The target was the bacterial small ribosomal subunit protein uS17.

Target sequence: MKREKVGRVVSDRMAKTIVVEVERRQRHPLYRKFVNKRSKFHAHDEANRAVIGDLVKIEETRPLSRKKHWKLVEILKQAEA

Starting antibody Fv, numbered sequentially along each chain: VH: EVQLQQSGPVLVKPGASVKISCKASGYTFTSYQIHWVRQSNGKSLEWIGRIVPVDGLTSYKHNFKDKASLTVDKSSSTAYMELHSLTSEDSAVYYCARYPNPYWGQGTTLTVSS VL: QAVVTQESALTTSPGETVTLTCRSSTGAITEDDGANWVQEKPDHLFTGLIAGTDDRMPGVPARFSGSLIGDKAALTITGAQTEDEAIYFCALQYYGAWVFGGGTKLTVL

Folding the sequences together gives this model.
């Protein structure tokens, strides 16, 4: 089963590669409060579809490079110009 | 060799519409975006919008939403920009450019004259 | 509204090194912003030089390089030539939209 993540594109400067920032909120089991975590994922964008600011869904794939283990599946919401 | 070949210069009257073409060659058309930019007298460059050829997805600068309509014909590797309700303020040179790794078209001069 | 600022004009001589800069009104330019540099020569000939901050486009002479210097993007011409006399534009992306600087006219005497 392949994992999926939703996040915002923060870089599209390299052809066929986007950087997606994913924020998740998780409950700390001991302190009973939520903490925010942000992680960046490099995703393959074969058709150069996405731009900075797009909300996207990415899916885990076999490694395409040292950092690129994800691929773009869907643009959920376009960045507003 | 990557090339973007645009249609020739256009002279029209105020209120008209015009359709400018941008034919791409030398790369896989559906793998890159096409952006449209204009250069008015006085050297300023102004981004109009973009289209993603693989699915036709478009995005426009806010002030061009009602002025420009972007389309593609994947079978001919050609992008189109239609400009509506033209005024003399729309007189400019219009360019298509590929993104990322941009190659630029040669420009299409639009003159709107009464 | 973001404003991209460039030097309006610079003068250099053949063989000299010259650096053009590009500043954003919204803050420091980062590697991820992917500054693009484009050259305009007479008769509206536009040639992409640098994509993605520092990636030289195919066929662009090695004397052209892109980088970040402090908060700014930079285009450096190492060993300028007379044919480098042109207008150079910087472009930055804001939420999928591109904003161009006013362009730098480079004169090579």
């Amino acid at each position: 089963m392949k994992r999926e993540k939703v996040g915002r594109v923060v870089s599209d400067r390299m052809a066929k590669t986007i950087v997606v920032e994913v924020e998740r909120r998780q409950r700390h089991p001991l302190y009973r409060k939520f903490v925010n975590k942000r992680s960046k994922f490099h995703a393959h964008d074969e058709a150069n579809r996405a731009v900075i600011g797009d909300l996207v869904k990415i899916e885990e794939t076999r490694p395409l490079s040292r950092k690129k283990h994800w691929k773009l599946v869907e643009i959920l919401k376009q960045a507003e110009a | 060799e990557v090339q973007l070949q645009q249609s020739g210069p256009v002279l029209v009257k105020p209120g008209a519409s015009v359709k400018i073409s941008c034919k791409a060659s030398g790369y896989t058309f559906t793998s890159y975006q096409i952006h449209w930019v204009r250069q008015s007298n006085g050297k300023s460059l102004e981004w109009i919008g973009r289209i993603v050829p693989v699915d036709g997805l478009t995005s426009y600068k806010h002030n061009f939403k009602d002025k420009a309509s972007l389309t593609v014909d994947k079978s001919s590797s050609t992008a189109y920009m239609e400009l509506h309700s033209l005024t003399s303020e729309d007189s400019a040179v219009y360019y298509c450019a590929r993104y990322p790794n941009p190659y630029w078209g040669q420009g299409t001069t639009l003159t709107v004259s009464s | 509204q973001a404003v991209v600022t460039q030097e309006s004009a610079l003068t250099t001589s053949p063989g000299e090194t010259v650096t053009l800069t590009c500043r954003s009104s919204t803050g420091a330019i980062t590697e991820d912003d992917g500054a693009n540099w484009v050259q305009e020569k007479p008769d509206h000939l536009f040639t992409g030089l640098i994509a993605g901050t520092d990636d030289r486009m195919p066929g662009v002479p090695a004397r052209f390089s892109g980088s970040l210097i402090g908060d700014k993007a930079a285009l450096t011409i190492t060993g300028a030539q007379t044919e480098d006399e042109a207008i150079y534009f910087c472009a930055l992306q804001y939420y999928g939209a591109w904003v161009f600087g006013g362009g730098t006219k480079l004169t090579v005497l």

Nothing here was measured in the laboratory, and every structure and effect on binding is a computed prediction.

## Heavy-chain D55Y

Heavy-chain D55Y was predicted to impair binding severely. In the starting design, which served as the first template, D55 in CDR-H2 formed a salt bridge with target R49. The tyrosine variant could not be placed reliably on the target, so its contacts were unknown. Trading a small carboxylate for a bulky neutral ring removed the charge that complemented the arginine, a likely cause of the loss.

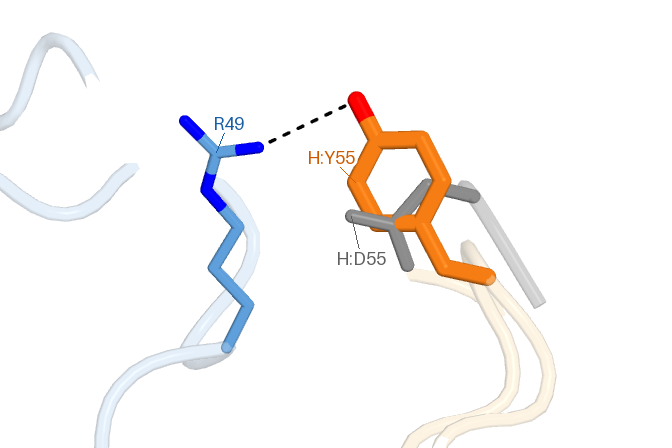
Heavy-chain D55Y beside target R49, with the old side chain in gray, the new one in orange and target residues in blue. Dashes in these pictures mark polar contacts in a single prediction; the text follows the consensus of the predictions, so the two can differ.

## Heavy-chain Y99D

Predicted binding was weaker with heavy-chain Y99D. Y99 in CDR-H3 had rested against target D12 and hydrogen-bonded to it, whereas the aspartate found no lasting partner. Light-chain Q93 also lost its hydrogen bond to D12, and light-chain G96 and A97 lost their contacts with target I52 and A81.

New contacts, from heavy-chain Q33 to the target R49 backbone and from light-chain Y95 to target G53 and A79, did not compensate. Placing a negative charge near the acidic D12 may have caused repulsion and shifted the interface. The template kept its tyrosine.

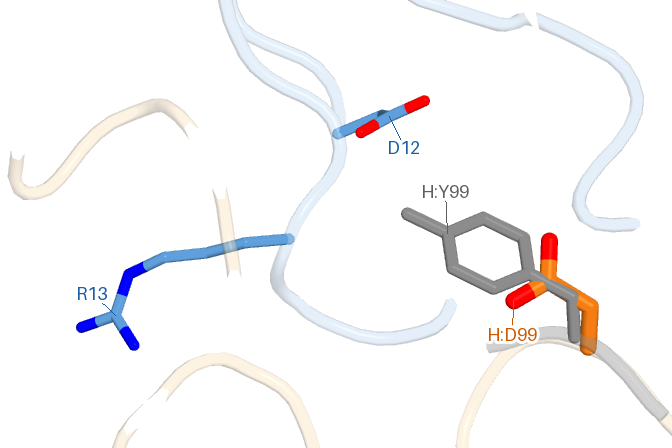
Heavy-chain Y99D with target D12 and R13.

## Heavy-chain Q33Y

Heavy-chain Q33Y was predicted to be highly damaging. The glutamine, in CDR-H1, had donated a hydrogen bond to the backbone of target N48, and with tyrosine there the model gave no trustworthy binding arrangement. Hydrogen bonds to a backbone demand a particular reach and angle. A larger, rigid ring probably could not reproduce that geometry and may have crowded the target loop.

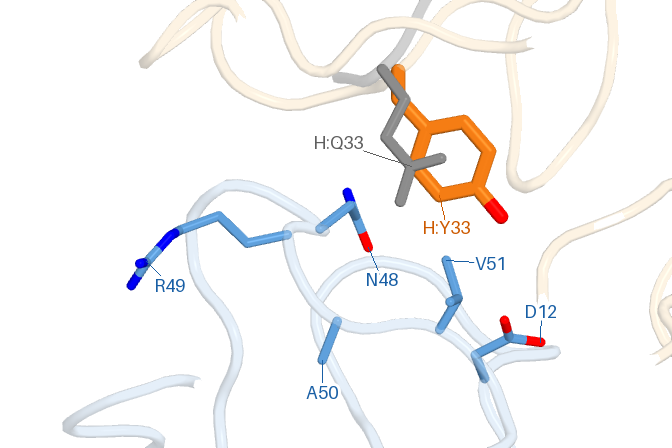
Heavy-chain Q33Y with target D12, N48, R49, A50 and V51.

## Heavy-chain S59K

The heavy-chain S59K mutation was predicted to diminish binding. S59 in CDR-H2 had only grazed target Q78, A79 and A81, while the longer lysine reached the A79 backbone and hydrogen-bonded to it. Heavy-chain R50 gained a hydrogen bond to target Q78, and light-chain Y95 came to lie against A79.

In exchange, R50 left target V51, and the backbone hydrogen bonds from heavy-chain T58 to target Q78 and from light-chain G96 to target I52 disappeared. The lysine seemed to buy its new bond at the cost of a better existing fit, and it was not kept.

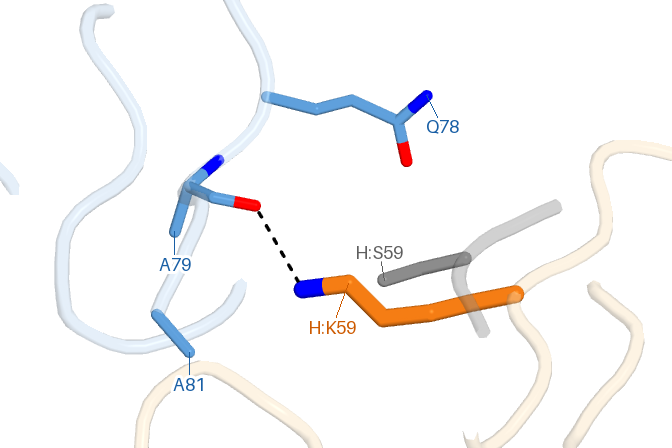
Heavy-chain S59K with target Q78, A79 and A81.

## Heavy-chain L57M

Heavy-chain L57M was predicted to be tolerated, with no clear gain. Methionine lay against target Q78 just as leucine had from this CDR-H2 position. Elsewhere, light-chain D32 gained a hydrogen bond to target S11, and light-chain A97 lost contact with target A81. The two side chains are nonpolar and similar in size, which probably made them interchangeable. Leucine stayed in the template.

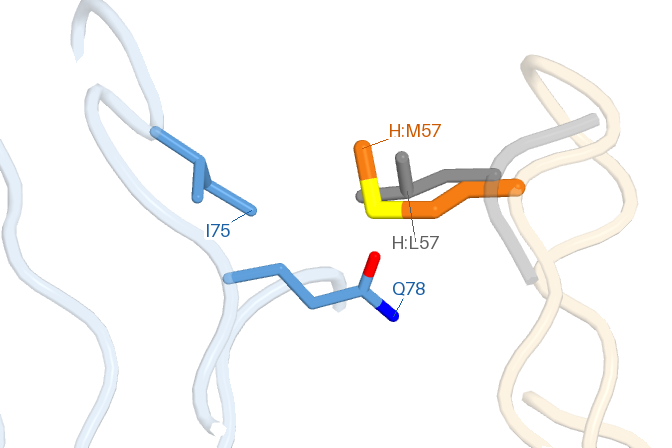
Heavy-chain L57M with target I75 and Q78.

## Light-chain D32Y

Light-chain D32Y was predicted to improve binding. D32 in CDR-L1 had touched target S11 and formed a salt bridge with target K40. The tyrosine gave up that charge pair but settled against S11, V19 and K40, and its backbone hydrogen-bonded to S11. The backbone bond between light-chain G96 and target I52 was lost.

These target residues lie in strands, where a valine and the hydrocarbon stem of a lysine can offer a ring a partly nonpolar surface. Covering that surface was apparently worth more than the salt bridge. This variant became the template.

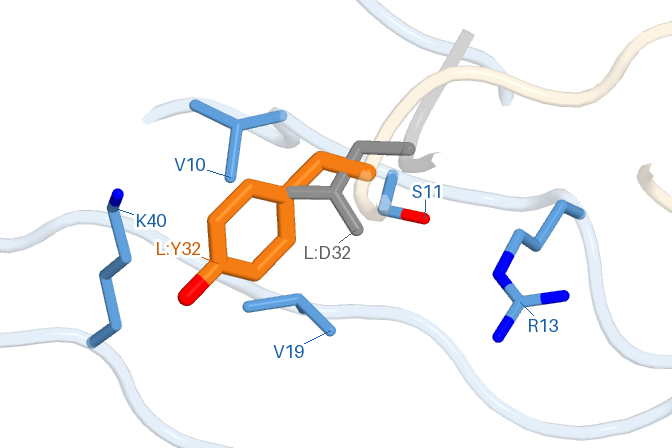
Light-chain D32Y with target V10, S11, R13, V19 and K40.

## Light-chain G34A

Predicted binding was essentially unchanged by light-chain G34A. The glycine, in CDR-L1, had been at the very edge of contact with target R13, and the added methyl group rested against that arginine. Meanwhile, heavy-chain framework residue W47 lost contact with target A81. There seemed to be room for a methyl group but little to gain from it, so the template retained glycine.

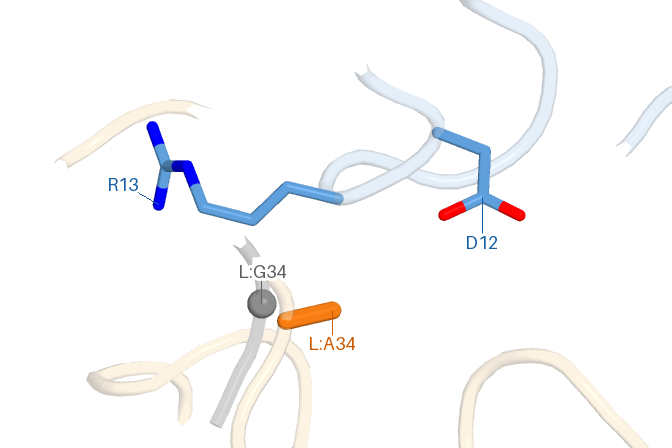
Light-chain G34A with target D12 and R13.

## Heavy-chain Y32R

With heavy-chain Y32R, predicted binding was much weaker. This CDR-H1 tyrosine had only brushed target A47 and N48, and the arginine made similarly faint contact with those residues and A15. The losses came elsewhere: the backbone hydrogen bond from heavy-chain S31 to target N48, the contact of heavy-chain P100 with target A15, and the salt bridge from light-chain D54 to target R13.

Such widespread changes suggested that the tyrosine helped hold the binding loops in shape, a job for which a flexible, charged side chain would be poorly suited.

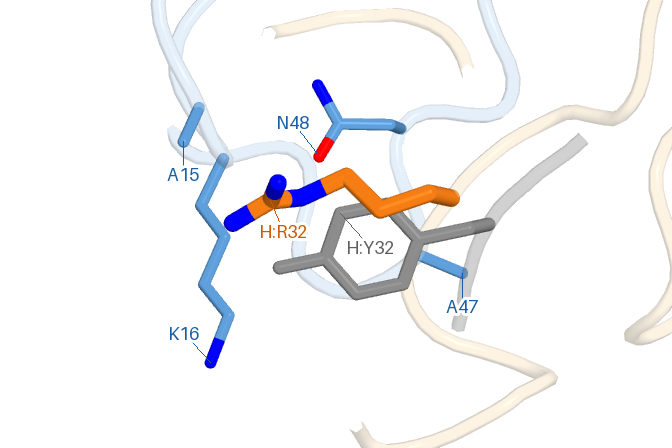
Heavy-chain Y32R with target A15, K16, A47 and N48.

## Heavy-chain Y32N

Heavy-chain Y32N was likewise predicted to impair binding greatly. Asparagine skimmed target A47 and N48 much as tyrosine had, and light-chain G96 even regained its backbone hydrogen bond to target I52. The contacts therefore did not explain the result. Because asparagine is neutral, charge alone could not account for the sensitivity of this position, and loss of the ring was the more plausible common cause.

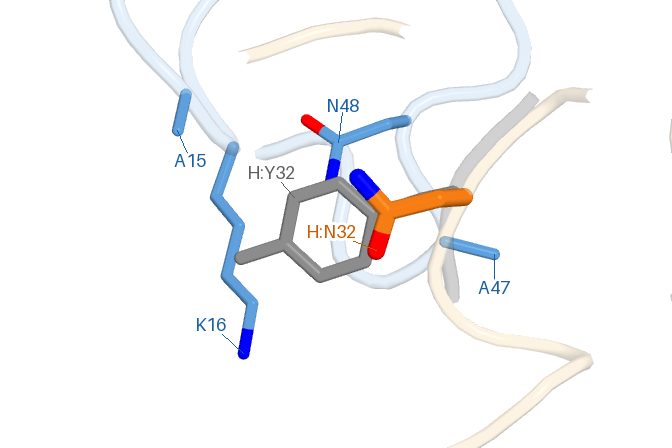
Heavy-chain Y32N with target A15, K16, A47 and N48.

## Heavy-chain Y32L

Heavy-chain Y32L was predicted to diminish binding, though less than arginine or asparagine had. Leucine made firmer contact with target N48 than the tyrosine did. Light-chain Q93 and G96 both gained contacts with target I52, while heavy-chain W47 lost target A81.

Closer contact with the target was thus not enough. The three substitutions together suggested that nonpolar bulk could partly replace the ring in supporting the loop, while polar side chains could not. Tyrosine remained in the template.

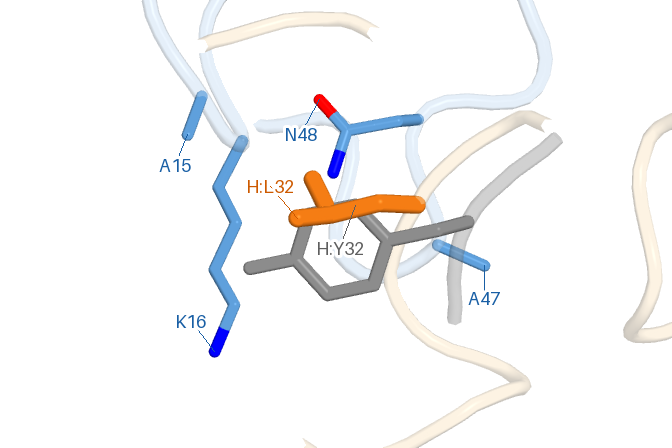
Heavy-chain Y32L with target A15, K16, A47 and N48.

## Light-chain G96S

Light-chain G96S was predicted to be damaging. In the template, this CDR-L3 glycine sat just within reach of target V51 and I52, and the serine kept only a faint contact with V51. On the heavy chain, W47 lost target A81, R50 lost V51, and T58 lost its backbone hydrogen bond to Q78.

Glycine permits close approaches and backbone angles that other residues disfavor. Even a small side chain may have altered the loop or nudged the target away, and the mutation was dropped.

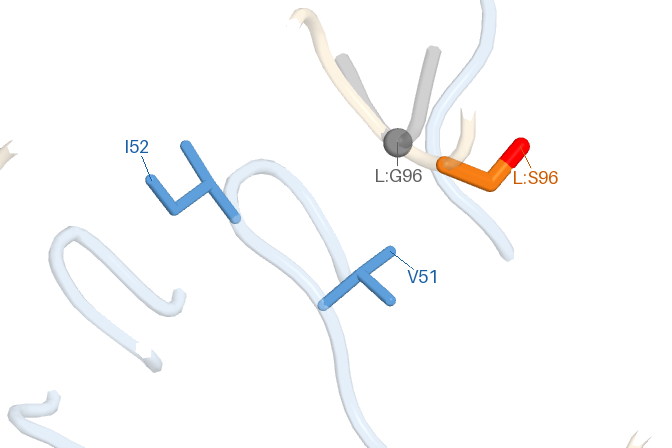
Light-chain G96S with target V51 and I52.

## Heavy-chain Y99L

Heavy-chain Y99L was predicted to boost binding. Leucine gave up the tyrosine's hydrogen bond and close contact with target D12, and had no persistent target partner of its own. The gains appeared in CDR-L3, where light-chain Q93 lay against target I52 and hydrogen-bonded to its backbone, and light-chain G96 restored its own backbone bond to I52. Heavy-chain W47 lost contact with target A81.

Aspartate at this position had also lost the D12 contact, yet had weakened predicted binding on the earlier template. That contact therefore seemed dispensable, and the replacement's chemistry more important. A smaller, uncharged side chain may have let the target settle against CDR-L3 without repelling D12. This variant became the template, carrying light-chain D32Y with it.

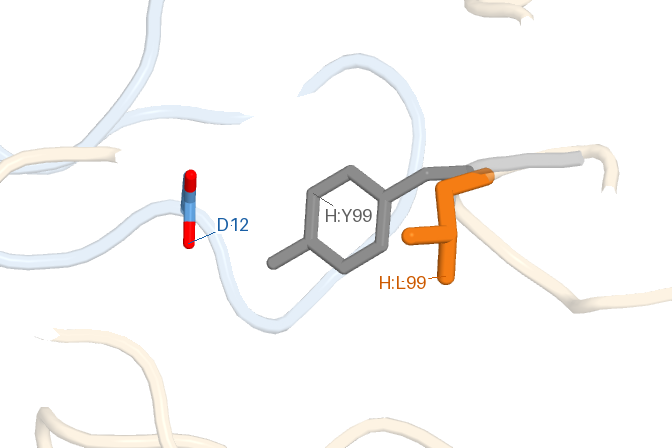
Heavy-chain Y99L beside target D12.

## Light-chain Y32D

Predicted binding was weaker after light-chain Y32D, which restored the starting residue. In the current template, the tyrosine covered target V10, S11 and K40 and made a backbone hydrogen bond to S11. Aspartate touched and hydrogen-bonded to S11 alone, without recovering its original salt bridge to K40. A new contact between light-chain E31 and target R13 did not make up the difference.

The reversal supported the view that broad coverage of the strand surface mattered, and showed that the tyrosine was still favored alongside heavy-chain L99. It was retained.

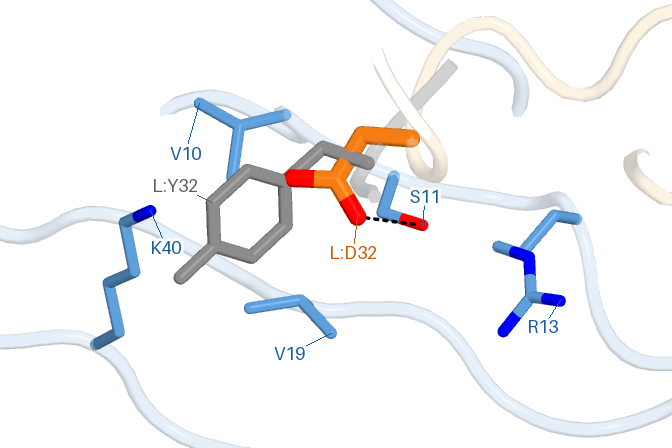
Light-chain Y32D with target V10, S11, R13, V19 and K40.

## Light-chain G34L

Light-chain G34L was predicted to impair binding sharply. Glycine had made only marginal contact with target R13, and the leucine variant yielded no dependable model of the complex. Since alanine had been tolerated earlier, the likely problem was size. A branched side chain may have collided with R13 or with the antibody's neighboring loops.

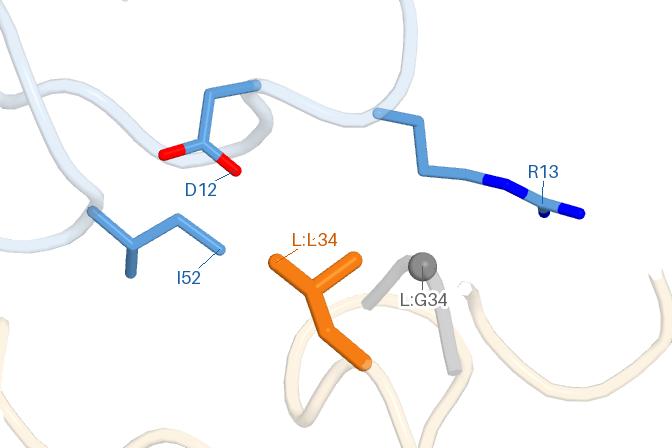
Light-chain G34L with target D12, R13 and I52.

## Light-chain D54E

Light-chain D54E was predicted to be neutral. Both aspartate and glutamate formed a salt bridge from this CDR-L2 position to target R13. The long, flexible arginine could presumably accommodate the extra methylene group as long as the negative charge remained. With nothing gained, the template kept aspartate.

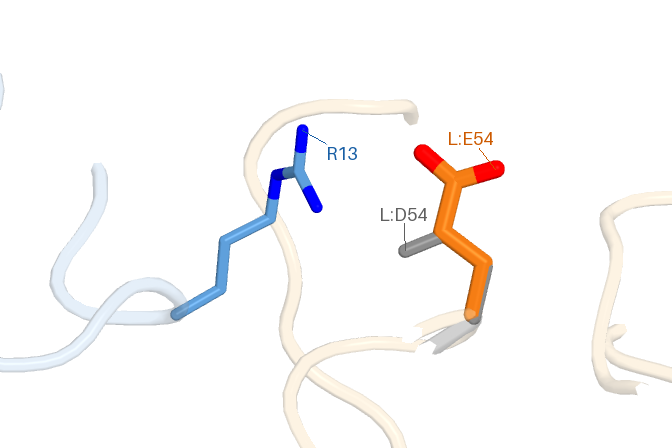
Light-chain D54E beside target R13.

## Heavy-chain S31E

Heavy-chain S31E left predicted binding about where it was. The backbone hydrogen bond from this CDR-H1 position to target N48 survived, and the glutamate also lay against target K16 and formed a salt bridge with it. However, it came close to the similarly charged target E46. Attraction and repulsion may have roughly cancelled, and the mutation was not carried forward.

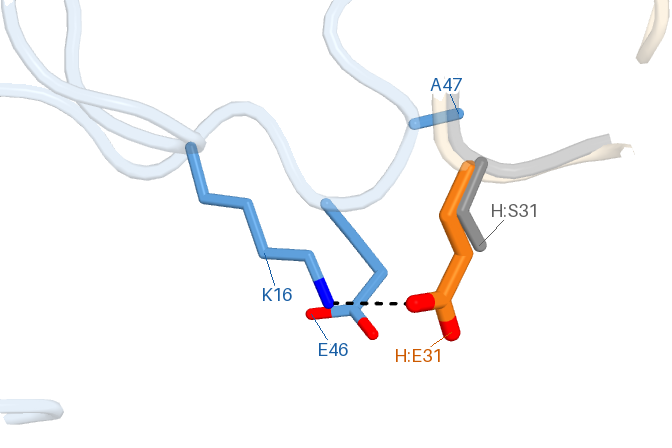
Heavy-chain S31E with target K16, E46 and A47.

## Heavy-chain T30Q

The heavy-chain T30Q mutation was predicted to be tolerated but no better than the template. Threonine and glutamine alike made only glancing contact with target A47. This CDR-H1 position appeared to lie on the rim of the interface, where one neutral polar side chain could stand in for another. Threonine was kept.

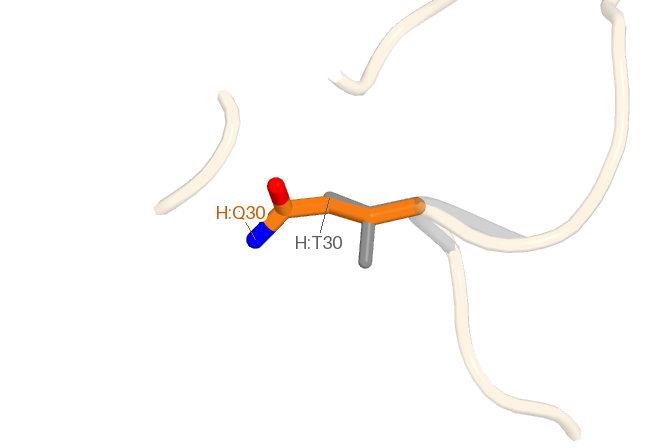
Heavy-chain T30Q, with no target residue near enough to be drawn.

## Heavy-chain L57D

Predicted binding was far weaker with heavy-chain L57D. Leucine had rested against target Q78, whereas the aspartate variant had no well-defined position on the target. Given that methionine had been tolerated, the site seemed to need a sizeable nonpolar side chain. A short carboxylate would provide less surface and be costly to shield from water. The template was unchanged.

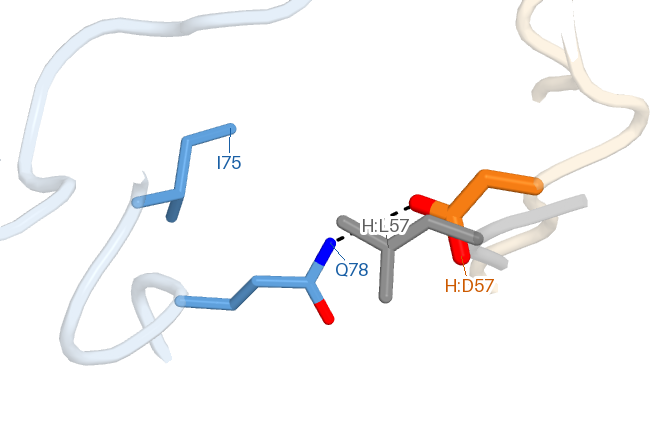
Heavy-chain L57D with target I75 and Q78.

## The resulting design and what the target favors

The best design combined light-chain D32Y with heavy-chain Y99L. Its predicted binding was much stronger than that of the starting antibody, although the modelled interface was only moderately certain.

Final sequences: VH: EVQLQQSGPVLVKPGASVKISCKASGYTFTSYQIHWVRQSNGKSLEWIGRIVPVDGLTSYKHNFKDKASLTVDKSSSTAYMELHSLTSEDSAVYYCARLPNPYWGQGTTLTVSS VL: QAVVTQESALTTSPGETVTLTCRSSTGAITEYDGANWVQEKPDHLFTGLIAGTDDRMPGVPARFSGSLIGDKAALTITGAQTEDEAIYFCALQYYGAWVFGGGTKLTVL

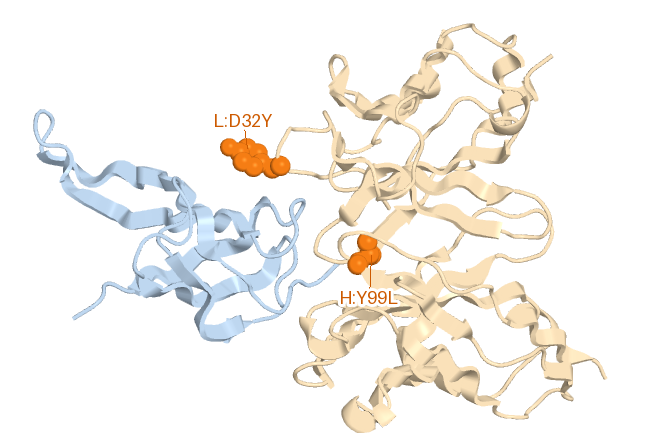
The final complex, with the target in pale blue, the antibody in pale orange and the side chains that differ from the start as orange spheres.

The predictions favored acidic partners for two target arginines: heavy-chain D55 for R49, and aspartate or glutamate at light-chain 54 for R13. They favored an aromatic ring at light-chain 32 over target V10, S11 and K40, and leucine or methionine at heavy-chain 57 against target Q78. At heavy-chain 99, near target D12, leucine was preferred to tyrosine even without a steady contact of its own.

Hydrogen bonds involving backbone atoms carried much of the remaining interface. They joined heavy-chain S31 and Q33 to target N48, heavy-chain T58 to target Q78, light-chain E31 and G52 to target R13, and light-chain Q93 and G96 to target I52. The models favored keeping glutamine at heavy-chain 33, glycine at light-chain 96, glycine or alanine at light-chain 34, and tyrosine at heavy-chain 32, despite that ring's scant contact with the target. Heavy-chain 30 and 31 each accepted a substitution without benefit.

The changes the predictions disfavored were added bulk at heavy-chain 33 and 55 or light-chain 34, a negative charge at heavy-chain 57 or 99, loss of the ring at position 32 of either chain, and lysine at heavy-chain 59, whose new hydrogen bond came at the expense of established contacts.